The binder covers a largely hydrophobic patch, edged with polar and charged side chains, where a helix, strands and loops meet on the mRNA interferase MazF from the Bacteroidota/Chlorobiota group.

Target sequence: MTKGKIILVPFPFDDFSGAKVRPAVCLTNEIGFYNHVVIAFISSQLPPSLEPTDVLIEKKSKDFKPTGLSVDSVIKLHKIVTIPKNLIKRQLGFLSTMQQTEIDKKLKILFDL

Starting minibinder, 71 residues: MTREEVKEAIKARGGYFSPQEFAKIARAQGTPERHREFMEAAMSDLREEGEHEIADRVLAQFSLIERLAAE

This is the structural model for those sequences.
Amino acid sequence: MTKGKIILVPFPFDDFSGAKVRPAVCLTNEIGFYNHVVIAFISSQLPPSLEPTDVLIEKKSKDFKPTGLSVDSVIKLHKIVTIPKNLIKRQLGFLSTMQQTEIDKKLKILFDL
Amino acid sequence: MTREEVKEAIKARGGYFSPQEFAKIARAQGTPERHREFMEAAMSDLREEGEHEIADRVLAQFSLIERLAAE
């Protein structure tokens, strides 16, 4: 069960030789025969203004420590991709129920639901 | 967009559609039921062409949309 986990994935996905990893949050559990997961990337580079659907994860928040992140970060919900579960390198932590609810609300806005 | 146009766009993007692109397709279908039928047909066409990984990527994003719409 992957939904809400904060994970490390290779990025770019096709560059395994000297690979960078990027943190991401799983937006779904495993889906389909090939066990795909929808993820959104997380950035430590905080822009001067956030997009309306950005989700801020602040170090000062009581929900921060379980995420396994080390600095203020932003979930970029407009930057979602689908990956096979086996691409996940490791889990850093997970989001609280409140954070997952906020994400679902913003996803509804993005998908015009 | 027609089903063929959507299918070709999905293939060209490797199955990586933005939420805004999915919302546009949904609006063109008019109802959630027509949107589901449309997407299922497009995924079936992709699988018949051997594009199983691409179809699964779209299925995953569409399944997310369906969960969110049902809440």

Nothing here is measured; all structures and binding effects are computational predictions. Each step edits the parent, meaning the best design so far.

If the binder is given A23Y, it will likely bind the target worse. Ala23, on binder helix 2, rests against target Phe111. The variant cannot be placed reliably, so crowding by the larger ring is only an inference. Ala23 stays.

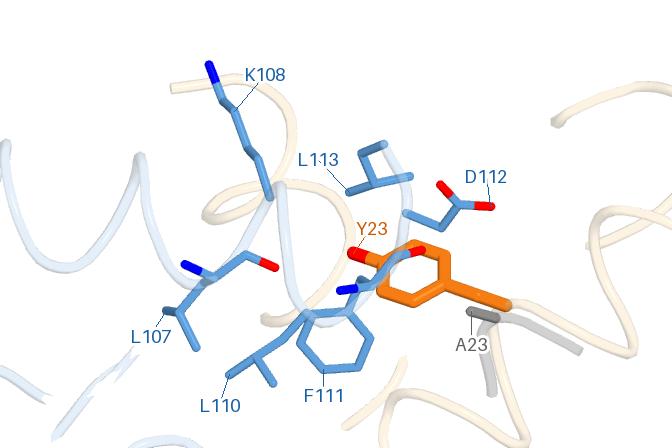
A23Y laid onto the parent's pose, with the old side chain gray, the new one orange and target residues, including Leu110, Phe111 and Asp112, blue. Dashes in these pictures mark polar contacts in a single prediction; some don't hold up in repeat predictions, and the text doesn't count them.

As a result of A23S, predicted affinity decreases. Again no dependable binding mode emerges. Serine is close to alanine in size, so bulk cannot explain both losses; the spot beside target Phe111 seems to suit something both small and nonpolar. The parent stands.

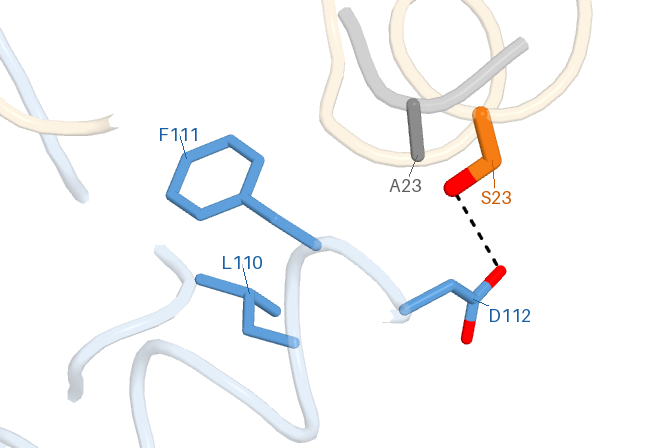
A23S beside target Leu110, Phe111 and Asp112.

The Y16Q variant is predicted to leave this binder far better able to bind the target. In a binder loop, Tyr16 only grazes target Thr82, whereas Gln16 lies against it and hydrogen bonds to its backbone. The flexible amide plausibly reaches a partner that the rigid ring cannot. Although binder Leu64 loses contact with target Leu107, this variant becomes the parent.

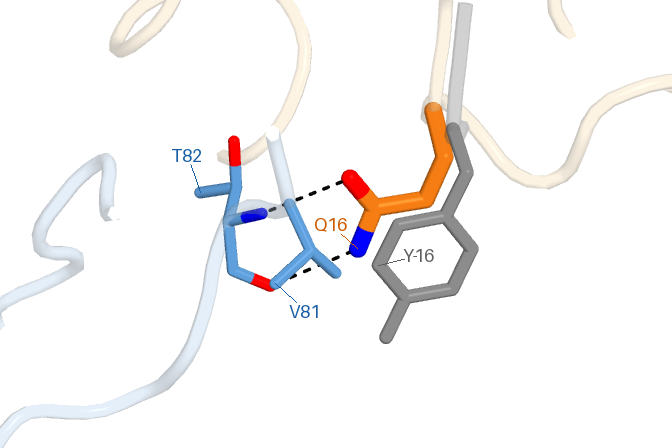
Y16Q with target Val81 and Thr82.

In the model, R57Q renders the binder less sticky toward the target. On binder helix 4, both side chains meet target His36 and Thr82. Binder Gln16 even adds a contact with target Val81, and binder Gln61 a hydrogen bond to Thr82, so the contacts do not explain the loss. The edit is dropped.

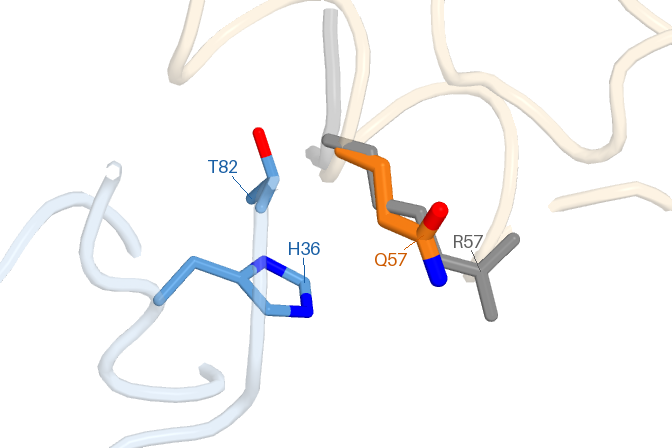
R57Q with target His36 and Thr82.

My read on Q16L+A23R+H52F+L68N is a large predicted loss in affinity. The variant has no trustworthy placement. In the parent, Gln16 hydrogen bonds to target Thr82, Ala23 meets target Phe111, His52 meets target Tyr34, and Leu68 nestles among target Asp104, Leu107, Lys108, Phe111 and Leu113. Losing the Gln16 amide or putting polar groups against hydrophobic ones could hurt, but no single edit can be blamed. None is kept.

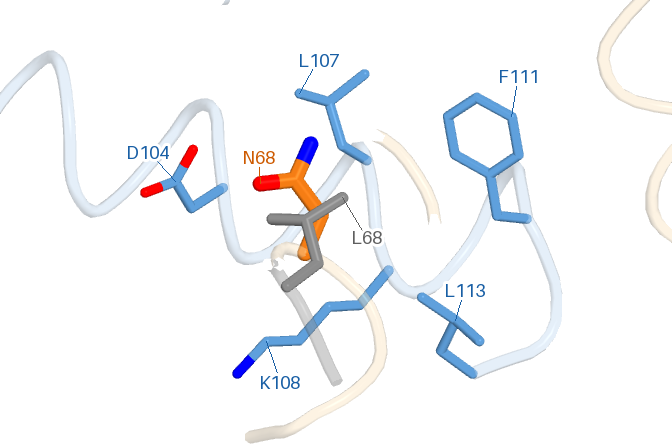
L68N laid onto the parent's pose, among target Asp104, Leu107, Lys108, Phe111 and Leu113.

In terms of computed binding, P19Y is a long way backward from the parent. Pro19, on binder helix 2, fits against target Ile80, Leu110 and Phe111. With tyrosine, the complex becomes uncertain. This hydrophobic nook may lack room for a large ring, or the helix may depend on proline's restricted backbone. Pro19 stays.

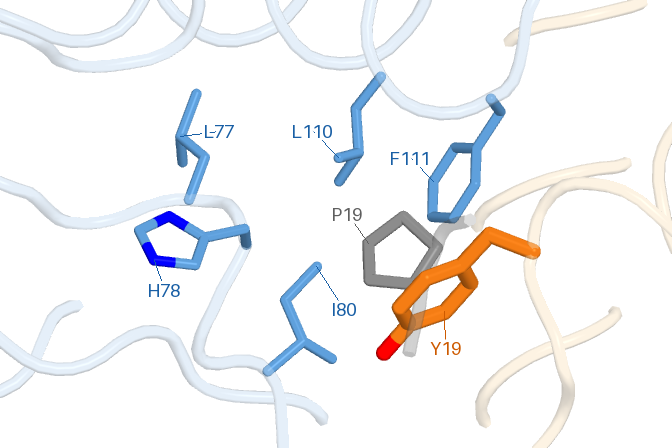
P19Y near target Ile80, Leu110 and Phe111.

If the binder is given L64K, it is expected to bind far worse. Leu64, on binder helix 4, contacts target Leu27, Thr28 and Phe111, while the lysine variant finds no convincing fit. Burying a charge on this mostly nonpolar surface would cost hydration, a likely reason for the loss. Leucine is retained.

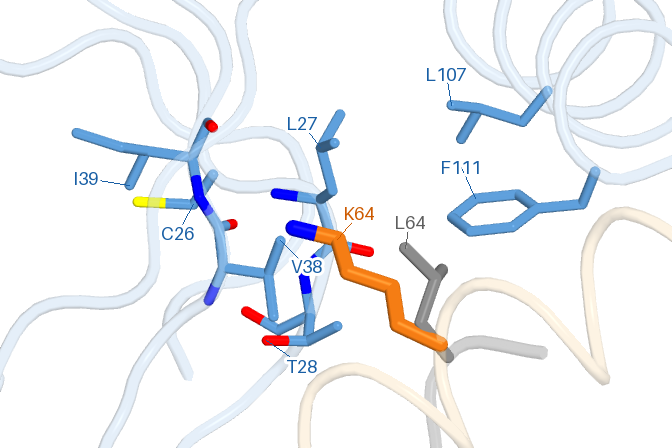
L64K laid onto the parent's pose, near target Leu27, Thr28, Val38 and Phe111.

As a result of A69R, predicted affinity increases greatly. Ala69, late in binder helix 4, hardly reaches target Leu113; arginine lies against it, presumably using the hydrocarbon stretch of its long side chain. No salt bridge appears. Binder Gln16 and Gln61 also gain contacts with target Val81 and Ile80, respectively, which may contribute. This is the new parent.

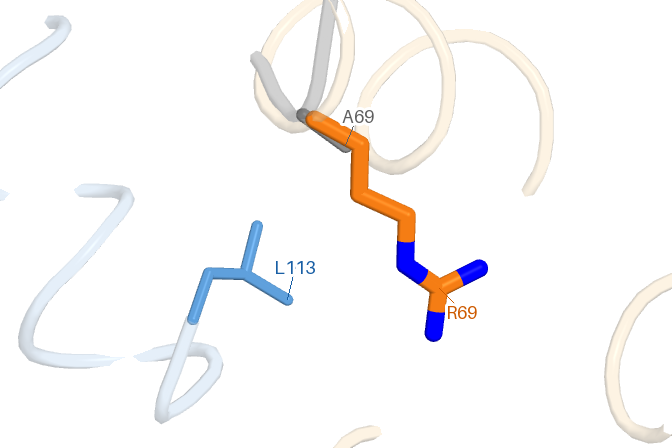
A69R beside target Leu113.

The L59Y variant is predicted to leave the binder about as able to bind as before. Binder Leu59 touches target Ile31, and tyrosine extends that contact to Gly32. Elsewhere, binder Leu64 gains target Val38, but binder Asp56 loses a backbone hydrogen bond to target His36, and binder Gln61 leaves target Ile80. These changes may cancel out. The parent keeps Leu59.

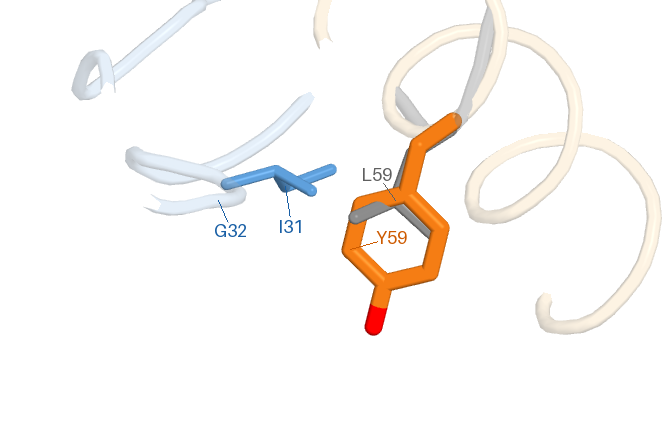
L59Y with target Ile31 and Gly32.

As modelled, A42I+R57I+I65H+E71Q renders the binder stickier toward the target. Binder Glu71 holds a negative charge near target Asp104; neutral Gln71 instead packs against and hydrogen bonds to both Asp104 and Lys108. Binder Ile57 keeps the contacts with target His36 and Thr82, binder His65 keeps those with target Phe111 and Leu113, and position 42, on binder helix 3, has no consistent contact either way.

Elsewhere, binder Leu64 gains target Val38, while binder His52, Asp56 and Gln61 give up interactions with target Tyr34, His36 and Ile80, respectively. Relief of charge repulsion is an attractive explanation, but no variant isolates it. All four edits enter the parent.

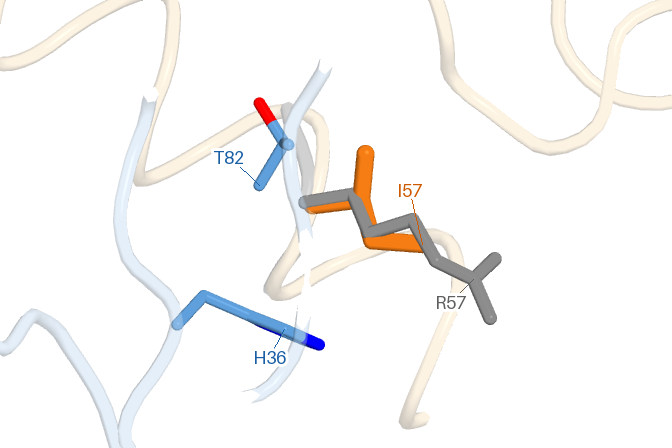
R57I with target His36 and Thr82.

Here's my read on P19D+F22W+H52N+Q71M: probably a large loss in affinity, going by the prediction. Binder Asp19 loses target Ile80 and brings a charge to Leu110 and Phe111. Binder Trp22 only brushes Phe111, where Phe22 makes firm contact. Binder Met71 still touches target Asp104 and Lys108 but without the hydrogen bonds, and binder position 52 remains marginal to target Tyr34. Several of these changes could be costly, and the set is discarded.

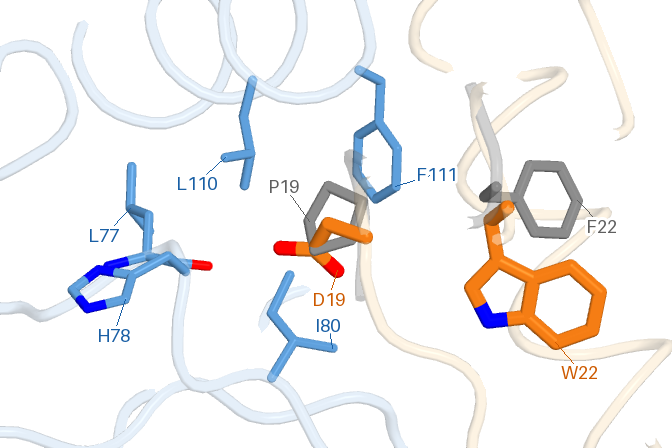
P19D+F22W near target Ile80, Leu110 and Phe111.

In terms of predicted binding, D56N+L64K+L68A+Q71N falls far behind the parent. Its position on the target is too uncertain to assign contacts. It repeats L64K, which is damaging alone, and trims binder Leu68, which lies along target Asp104, Leu107, Lys108 and Phe111. It also alters two hydrogen-bonding binder residues, Asp56 and Gln71. The lysine may be enough to explain the result, and the parent stands.

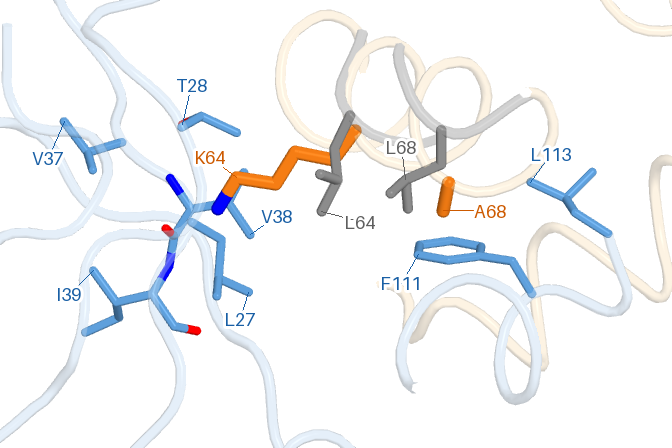
L64K+L68A laid onto the parent's pose, near target Leu27, Thr28, Val38, Phe111 and Leu113.

Given D56N alone, the binder is expected to bind much as before. Binder Asp56 hydrogen bonds to the backbone of target Phe33 and touches Tyr34; Asn56 meets target His36 instead. Binder Glu53 shifts from Tyr34 to hydrogen bond with His36, binder Ile57 loses His36, and binder Gln61 gains a hydrogen bond to target Thr82. This region seems able to swap partners at little cost. The edit is not carried forward.

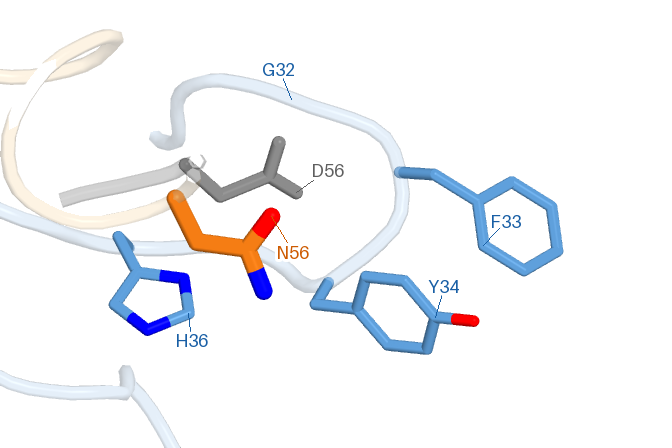
D56N with target Gly32, Phe33, Tyr34 and His36.

As a result of A60K, computed affinity decreases. Ala60, on binder helix 4, sits against target Ile31. Lysine hydrogen bonds to that residue's backbone and reaches target His36 and Thr82, and binder Asp56 also gains His36. However, binder Glu53 loses target Tyr34, binder Ser63 loses Ile31, and binder Gln71 loses its hydrogen bond to target Lys108. Accommodating the long side chain may disturb how the whole helix sits. Ala60 stays.

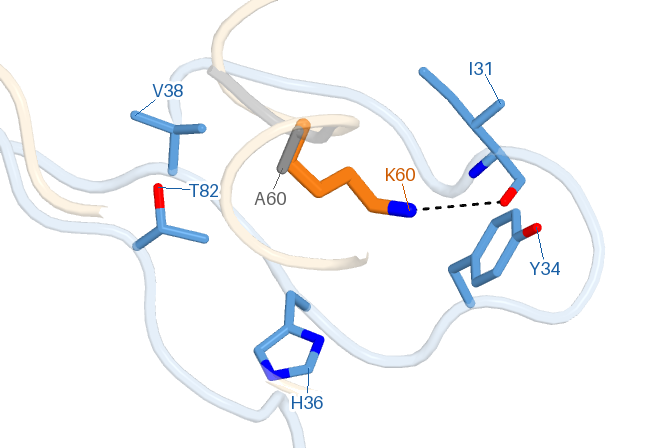
A60K among target Ile31, Tyr34, His36, Val38 and Thr82.

The I57Y variant is predicted to leave the binder less able to bind the target. Tyrosine contacts target His36 and Thr82 just as isoleucine does, and binder Gln61 gains a hydrogen bond to Thr82. As with glutamine at this position, the contacts offer no reason for the decline. Ile57 is retained.

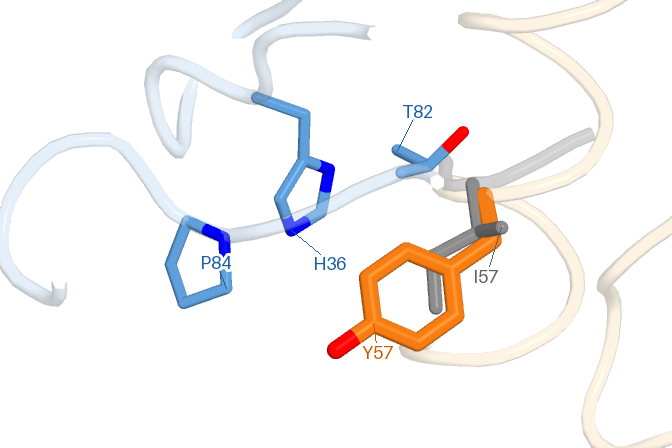
I57Y with target His36, Thr82 and Pro84.

In terms of modelled binding, E53M is neither a clear gain nor a loss relative to the parent. Glu53, on binder helix 4, leans on target Tyr34. Methionine adds target His36, and binder His52 regains Tyr34, but the extra contact brings no evident benefit. The parent is unchanged.

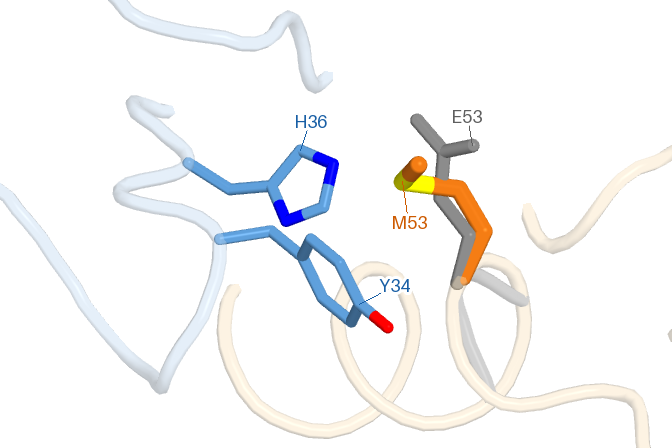
E53M with target Tyr34 and His36.

The best design overall carries Y16Q+A42I+R57I+I65H+A69R+E71Q and is predicted to bind far better than the start, with a confidently modelled interface.

Final sequence: MTREEVKEAIKARGGQFSPQEFAKIARAQGTPERHREFMEAIMSDLREEGEHEIADIVLAQFSLHERLRAQ

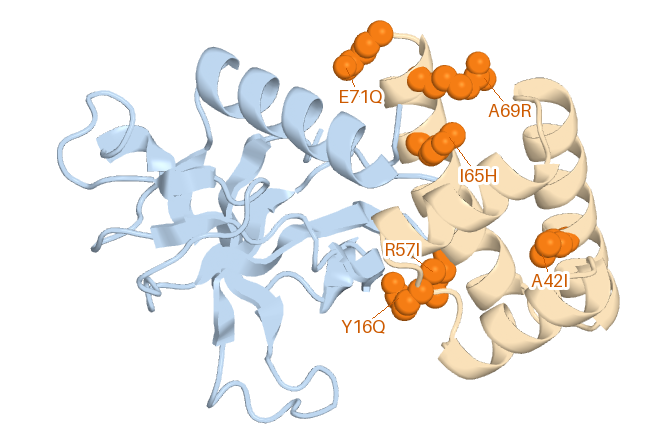
The whole final complex, with the target pale blue, the binder pale orange and side chains that differ from the start as orange spheres.

The predictions favor a close nonpolar fit around target Phe111, supplied by binder Pro19, Phe22, Ala23, Leu64 and Leu68. Single edits support compact residues at 19 and 23 and an uncharged, hydrophobic one at 64; the case for 22 and 68 rests on contacts and combined edits. Around this core, they favor a glutamine at binder position 16 that reaches the backbone of target Thr82, a long arginine at 69 against target Leu113, and a small residue at 60 against target Ile31. A neutral amide at binder position 71, facing target Asp104 and Lys108, is favored as part of a set with Ile42, Ile57 and His65.

On the binder, the predictions argue against tyrosine at 19, bulk or polarity at 23, lysine at 60 or 64, and glutamine or tyrosine at 57. Positions 53, 56 and 59 tolerate the replacements tried, but added contacts along the target's Ile31 to His36 stretch do not by themselves improve predicted binding.